A tryptophan, the second-to-last residue of its chain, stands out in a site built from helices and loops on this target, a methylated-DNA-protein-cysteine methyltransferase related protein from Gammaproteobacteria. The binder is a nanobody. Every structure and outcome here is computed, and none is measured.

Target sequence: MFTVIGAIPRGKVASYGQVARLAGFPNYARKVGQLLKHLPPESTLPWYRVVNSQRRISFASDSDKFQEQKQRLEAEGVTFSGTNLIAKQCFWE

Starting nanobody, numbered sequentially rather than by an antibody scheme: QVQLVESGGGLVQAGGSLRLSCAASGFTVSDYAMAWYRQAPGKEREWVAAIIPSVGTAKYADSVKGRFTISRDNAKNTVYLQMNSLKPEDTAVYYCYVYLLDDYWGQGTQVTVSA

Modelled complex:
């Protein structure tokens, strides 16, 4: 799973389900989320490039984690409609 | 120790073809997602293609779809980029990439496409 996340290009996002399918574990989208929640703080894995299948950041929009993820994605050129909807063209594939 | 060594770059006329190779050591290419990036002078490094190990899926940037093909030879521990119908805008240094707890890059191979 981590090798797939590490391969997501700058400026692109993938859903938890897409990561799981590409890694050969279809139906394990929840496991992807669990693994990302337990990343050590020194990790260089681009965890912020993983979003839900509704094209949204999964954190509550008033949380610090939401703001961090959104800021990192916007710095890479990812486009949001309104608060929390990512443009389809920003999806990897 | 992880090492990626690109080769196969050169000078080619527009419309021509080249095949790049990325020889890997320190890990097994069939276990990891591998990618090609390129960087033209004065531009940011851009993603070109990736090969995903578990399902053998290949992904391509829109600018190269239909012209470039990523593949691997597990026996040689090597990843390839077949580049057909080359254009002057494909001129760049091409880098092989893998994520193994950190980013690993090759030294790059120059591709120059003349009009």
């Amino acid at each position: 799973m981590f090798t797939v996340i590490g391969a997501i290009p700058r400026g692109k996002v993938a859903s938890y389900g897409q990561v799981a399918r590409l890694a050969g574990f279809p139906n394990y989208a929840r496991k992807v989320g669990q693994l990302l929640k337990h990343l050590p703080p020194e990790s260089t894995l681009p965890w912020y490039r993983v979003v839900n299948s509704q094209r949204r950041i999964s954190f509550a929009s008033d949380s610090d984690k939401f703001q961090e993820q959104k800021q990192r994605l916007e710095a890479e050129g990812v486009t949001f409609s309104g608060t929390n909807l990512i443009a389809k063209q920003c999806f990897w594939e | 120790q992880v090492q990626l060594v690109e080769s196969g770059g050169g000078l080619v006329q527009a419309g021509g073809s080249l095949r790049l190779s990325c020889a890997a050591s320190g890990f097994t290419v069939s276990d990891y997602a591998m990618a090609w990036y390129r960087q033209a002078p004065g531009k940011e490094r851009e993603w070109v293609a990736a090969i995903i190990p578990s399902v053998g899926t290949a992904k391509y940037a829109d600018s190269v779809k239909g012209r470039f093909t990523i593949s691997r030879d597990n026996a040689k521990n090597t990843v390839y980029l077949q580049m057909n119908s080359l254009k002057p805008e494909d001129t760049a240094v091409y880098y092989c990439y893998v994520y193994l707890l950190d980013d690993y890059w090759g030294q790059g191979t120059q591709v120059t496409v003349s009009a």

At the start, the binder's CDR1 loop hydrogen-bonds to target T3 through the backbone of A33, and its framework W47 rests against target P9 and W92. CDR2 gathers around target L22, while CDR3 meets target G6, T44 and L45. Each candidate makes changes to the reference, the best nanobody so far, and is compared with it.

What happens with S to A at position 54 and Y to W at position 99?

Prediction: Predicted affinity is about the same, and the starting design remains the reference. Binder A54 still touches target A23 but loses serine's hydrogen bonds to the target backbone at L22, A23 and G24. Binder W99 keeps tyrosine's packing against target G6, T44 and L45 and a hydrogen bond to T44, losing the one to the L45 backbone. Another aromatic ring apparently serves here.

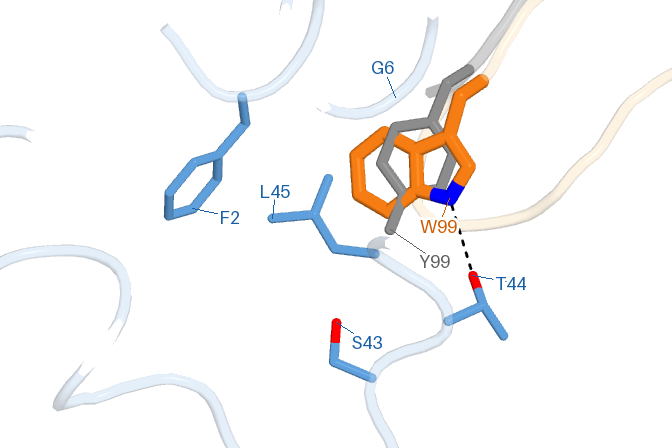
Y to W at position 99, with the old side chain gray, the new one orange, and target residues including G6, T44 and L45 blue. Throughout, dashed lines are the polar contacts of just the one model drawn; the description keeps to bonds found in a majority of the models.

How about D to M at position 31 with S to I at position 54?

Prediction: The predicted loss is large. In the reference, binder D31 only grazes target T3, while binder S54 bonds to the target backbone. Two hydrophobic replacements may suit these polar surroundings poorly, but the candidate has no reliable placement in which to check.

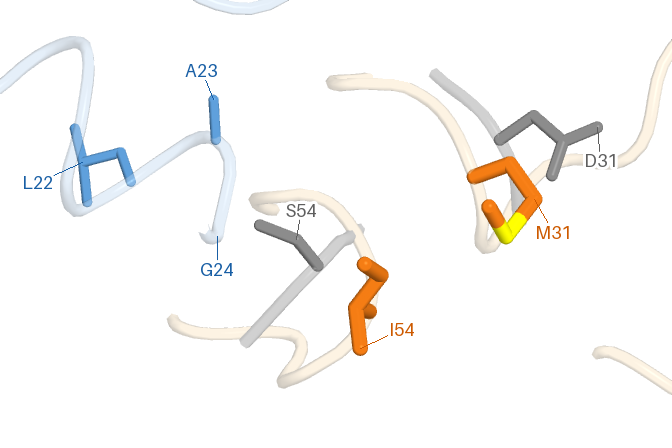
S to I at position 54 and D to M at position 31, with target L22, A23 and G24.

What follows from K to E at position 59 and Y to R at position 99?

Prediction: Predicted affinity decreases sharply. Binder K59 normally lies against target L22 and W92, and glutamate would bring a negative charge near target E93. Arginine, meanwhile, removes the ring of binder Y99. Either could explain why no dependable complex emerges.

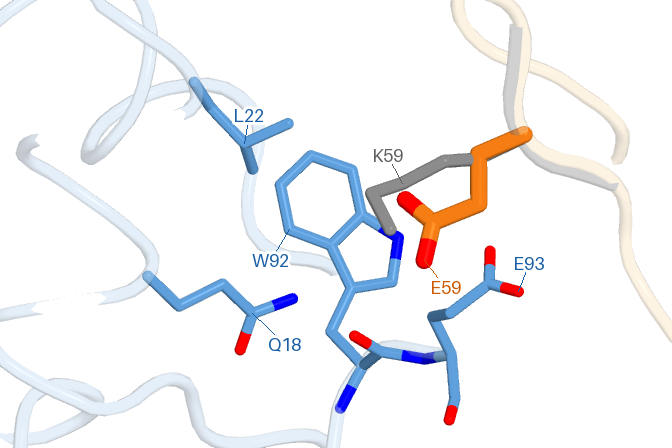
K to E at position 59, overlaid on the reference pose beside target L22, W92 and E93.

And I to W at position 52 with K to Y at position 59?

Prediction: A large predicted loss results. Both original binder residues touch target L22, so two bulky rings may crowd that patch. The new contacts are uncertain.

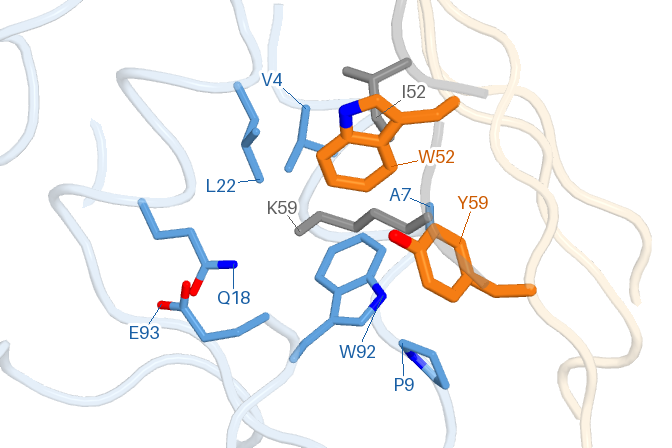
I to W at position 52 and K to Y at position 59, with target V4, L22 and W92.

What comes of A to L at position 33 and V to N at position 55?

Prediction: Predicted affinity decreases greatly. Binder A33 sits close enough to bond to target T3 through its backbone, whereas binder V55 merely brushes target R21 and L22. Leucine may need more room than that close approach allows, although the candidate cannot be placed with confidence.

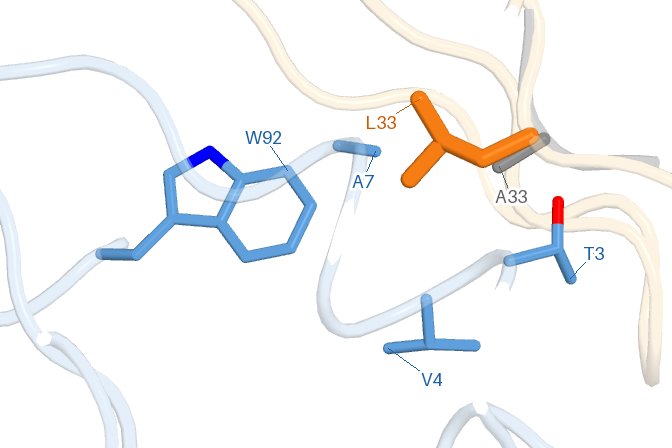
A to L at position 33, overlaid on the reference pose near target T3, V4 and A7.

How does A to K at position 50 fare with V to Y at position 55?

Prediction: The pair brings a large predicted loss and leaves the binding geometry unclear. Binder A50 has only marginal contact with target W92, but light contact need not mean free space. A long, charged lysine may fit badly there, and the tyrosine could contribute too.

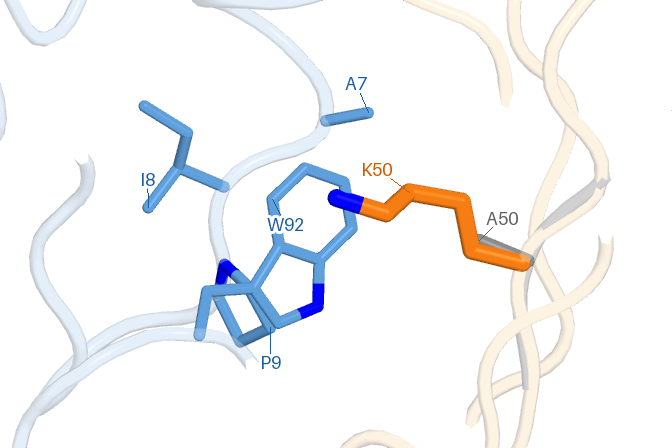
A to K at position 50, overlaid on the reference pose near target A7, P9 and W92.

What about V to T at position 55 and K to A at position 59?

Prediction: Predicted affinity decreases steeply, with no trustworthy pose. Threonine is about the size of the peripheral valine it replaces. Alanine, however, removes the long carbon chain that binder K59 can lay against target L22 and W92, making it the likelier cause.

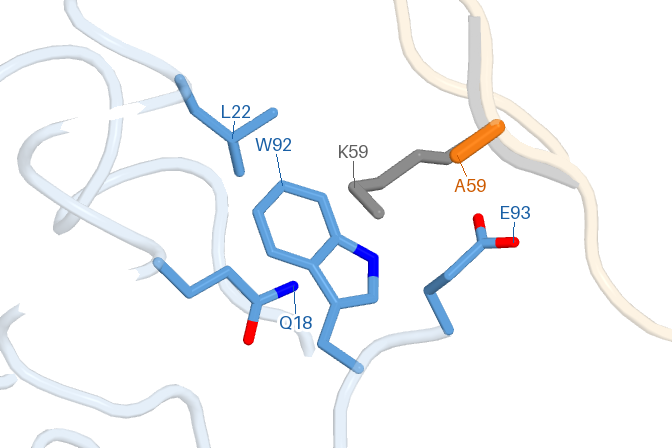
K to A at position 59, overlaid on the reference pose beside target L22 and W92.

What is the effect of I to T at position 52 with Y to M at position 99?

Prediction: There is a large predicted loss. Threonine offers target L22 less hydrophobic surface, and methionine has neither the ring nor the hydroxyl that tyrosine presents to target G6, T44 and L45. Both patches may suffer, though the new arrangement is unresolved.

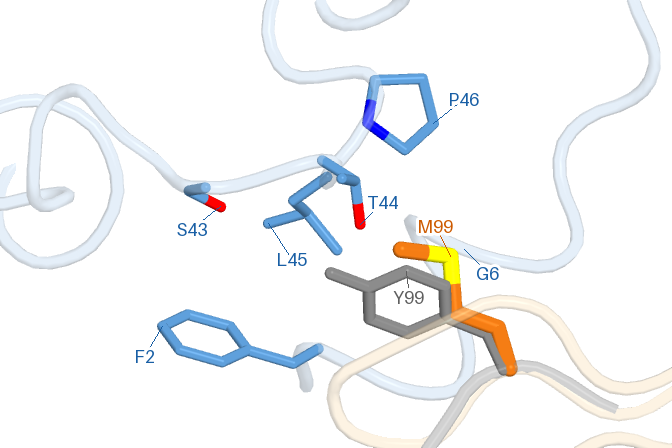
Y to M at position 99, overlaid on the reference pose among target G6, T44 and L45.

What if the changes are Y to L at position 32 and K to Y at position 59?

Prediction: Predicted affinity decreases by a wide margin, and no convincing complex forms. Binder Y32 hardly reaches target T3. Tyrosine at position 59 has now appeared in two losses, suggesting that a rigid ring substitutes poorly for lysine beside target W92, though neither candidate isolates it.

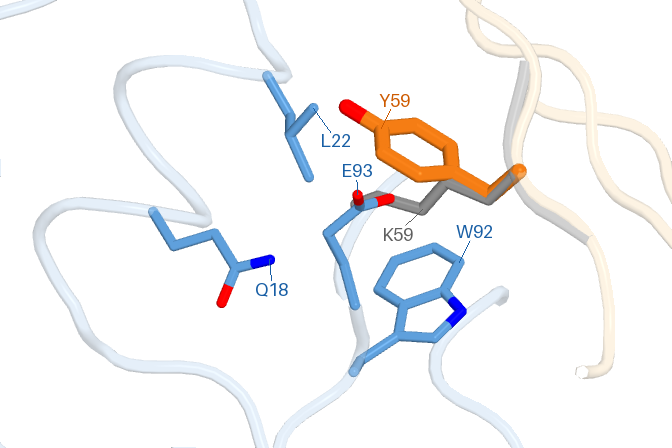
K to Y at position 59, overlaid on the reference pose beside target L22, W92 and E93.

How do A to Y at position 50 and I to V at position 52 turn out?

Prediction: They give a large predicted loss. Tyrosine adds bulk near target W92, while valine shortens a side chain that touches target L22. Crowding and lost packing are both plausible, with no reliable structure to separate them.

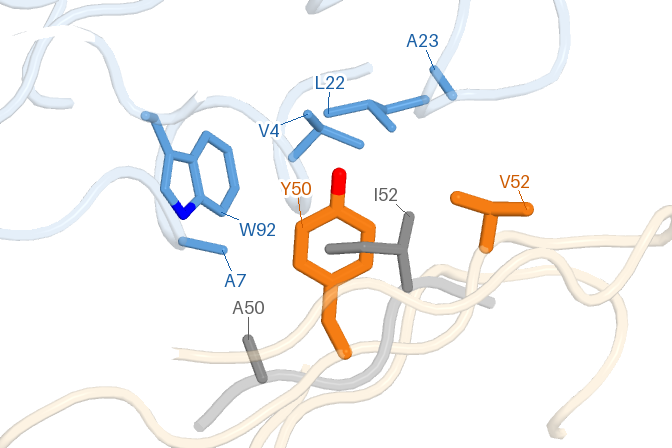
A to Y at position 50 and I to V at position 52, with target A7, L22 and W92.

What happens with S to R at position 54 and D to R at position 102?

Prediction: Predicted affinity decreases. Binder R54 gives up serine's hydrogen bonds and just skims target G24, and binder R102 loses aspartate's faint contact with target T44. Binder Y99, though unchanged, loses its hold on target T44 and its bond to the L45 backbone. New packing of binder Y32, P53 and K59 against target T3, V4 and E93, respectively, apparently cannot compensate.

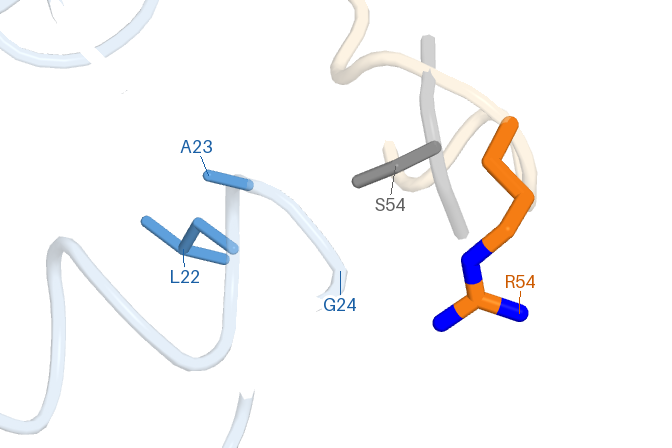
S to R at position 54, with target L22, A23 and G24.

And Y to T at position 99 with L to K at position 101?

Prediction: The predicted loss is large, and the pose is in doubt. Threonine is probably too short to span target G6, T44 and L45 as tyrosine does. Binder L101 bonds to target T44 through its backbone, which lysine could in principle also do.

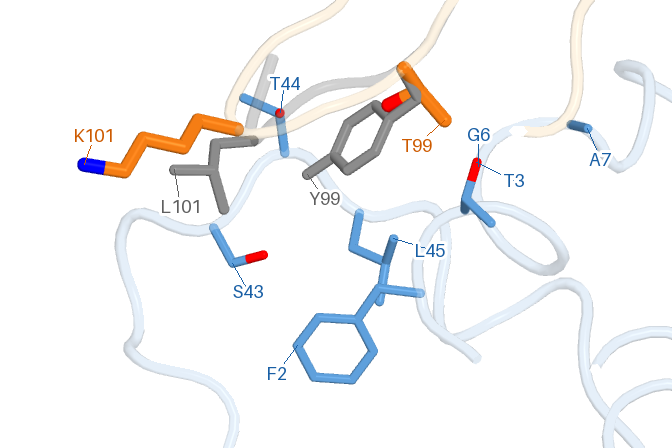
Y to T at position 99 and L to K at position 101, overlaid on the reference pose near target G6, T44 and L45.

What follows from I to L at position 52 and Y to E at position 99?

Prediction: Predicted affinity decreases markedly. Leucine keeps a hydrophobic group for target L22, albeit reshaped, while glutamate puts a charge where a ring lay against target G6 and L45. The latter looks more disruptive, but the new contacts cannot be established.

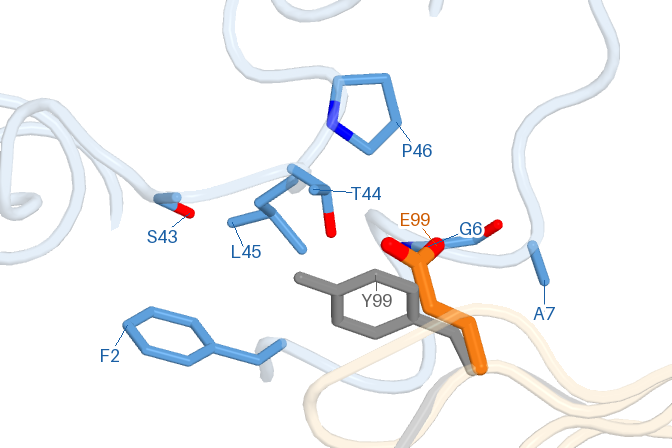
Y to E at position 99, overlaid on the reference pose among target G6, T44 and L45.

How about A to M at position 50 with K to I at position 59?

Prediction: This candidate shows a large predicted loss and finds no settled placement. Both changes add hydrophobic character near target W92, which seems insufficient in itself. Methionine may be too large, and branched isoleucine lacks lysine's reach and charge.

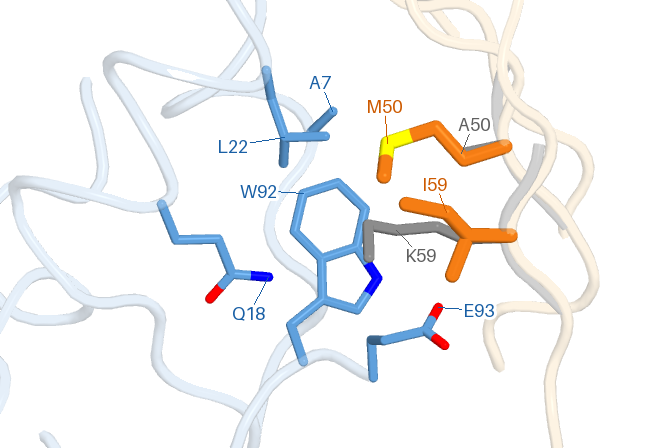
K to I at position 59 and A to M at position 50, overlaid on the reference pose near target L22, W92 and E93.

What comes of I to M at position 52 and V to E at position 55?

Prediction: Predicted affinity is essentially unchanged, so the starting design is still the reference. Binder M52 reaches target V4 and W92 as well as L22, while binder E55 makes no lasting contact. Binder Y32 gains packing with target T3, and binder P53 with target V4 and A23. However, binder S54 loses its bonds to target L22 and A23 and its packing on the latter, so the effects may cancel.

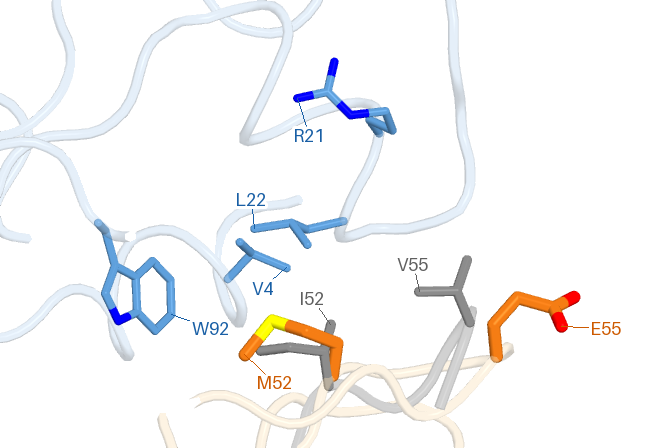
I to M at position 52 and V to E at position 55, with target V4, R21, L22 and W92.

What is the effect of A to F at position 33 with D to N at position 102?

Prediction: Predicted affinity decreases strongly, leaving no credible pose. Asparagine removes a charge at a light contact with target T44. Phenylalanine, like leucine earlier, may push the binder backbone away from its hydrogen bond with target T3.

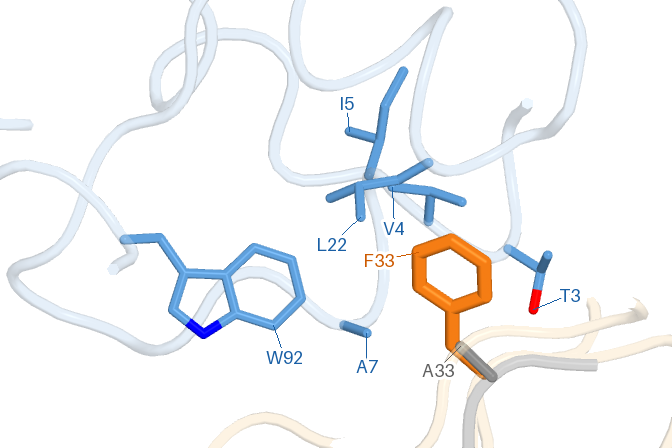
A to F at position 33, overlaid on the reference pose near target T3, V4 and A7.

What about Y to N at position 32 and D to E at position 103?

Prediction: Predicted affinity increases, and this candidate becomes the reference, carrying both changes forward. Their own contacts do not explain it: binder N32 grazes target T3 as tyrosine did, and neither acid at position 103 steadily touches the target. The benefit may be indirect, since binder Y97 now nestles against target G6 and binder D102 hydrogen-bonds to target T44.

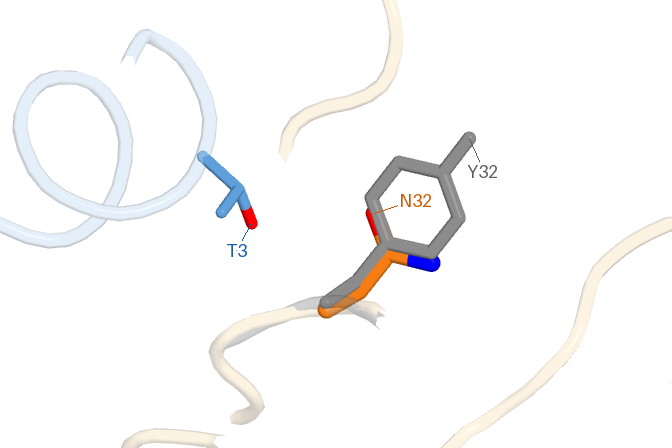
Y to N at position 32, with target T3.

How does P to G at position 53 fare with T to V at position 57?

Prediction: The result is a predicted gain, and both changes are kept. Binder T57 has no steady contact in the current reference, whereas V57 lies against target L22, a natural partner for a side chain with a methyl in place of a hydroxyl. Binder G53 lightly touches target L22, where proline made no steady contact, and may let the loop relax. Target T3 also gains packing from binder N32 and a hydrogen bond from the backbone of binder Y99. Neither change can take sole credit.

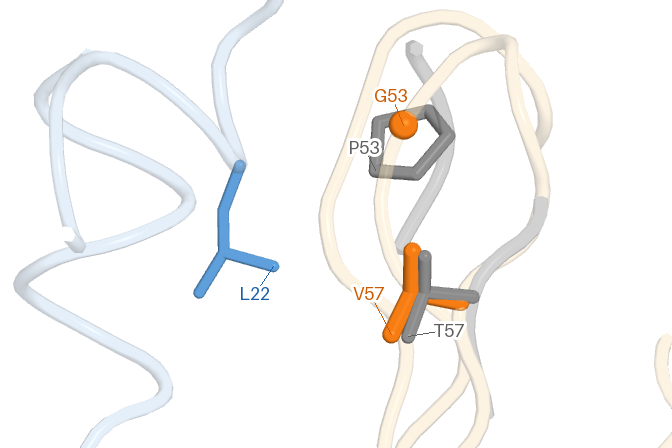
T to V at position 57 and P to G at position 53, with target L22.

This candidate is the best overall. It carries N32, G53, V57 and E103, with a large predicted gain over the start and a confidently modelled interface.

Final sequence: QVQLVESGGGLVQAGGSLRLSCAASGFTVSDNAMAWYRQAPGKEREWVAAIIGSVGVAKYADSVKGRFTISRDNAKNTVYLQMNSLKPEDTAVYYCYVYLLDEYWGQGTQVTVSA

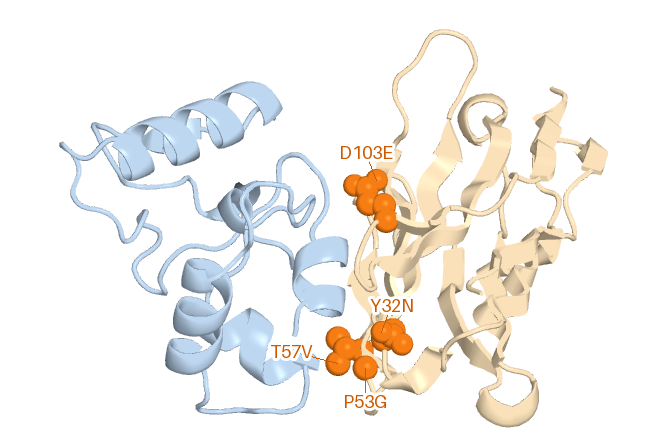
The whole final complex, with the target pale blue, the binder pale orange and the side chains that differ from the start as orange spheres.

What does this target want from a binder?

The predictions favor close, uncrowded packing around target P9, L22 and W92, supplied by binder W47, I52, V57 and K59. Position 52 suits isoleucine, with methionine apparently tolerated, and position 57 suits a small hydrophobic residue, at least alongside glycine at 53. Position 59 favors lysine, which also reaches target E93; every candidate replacing it shows a large predicted loss.

At target T3, G6, T44 and L45, the predictions favor an aromatic residue able to hydrogen-bond at binder position 99, either tyrosine or tryptophan. It is supported by packing from binder N32 and by hydrogen bonds from binder Y97, D102 and the A33 backbone.

They disfavor enlarging the binder's alanines at 33 and 50, putting bulky residues at 54, replacing lysine at 59 and removing the ring at 99. Because the changes all come in pairs, these preferences for single positions remain inferences.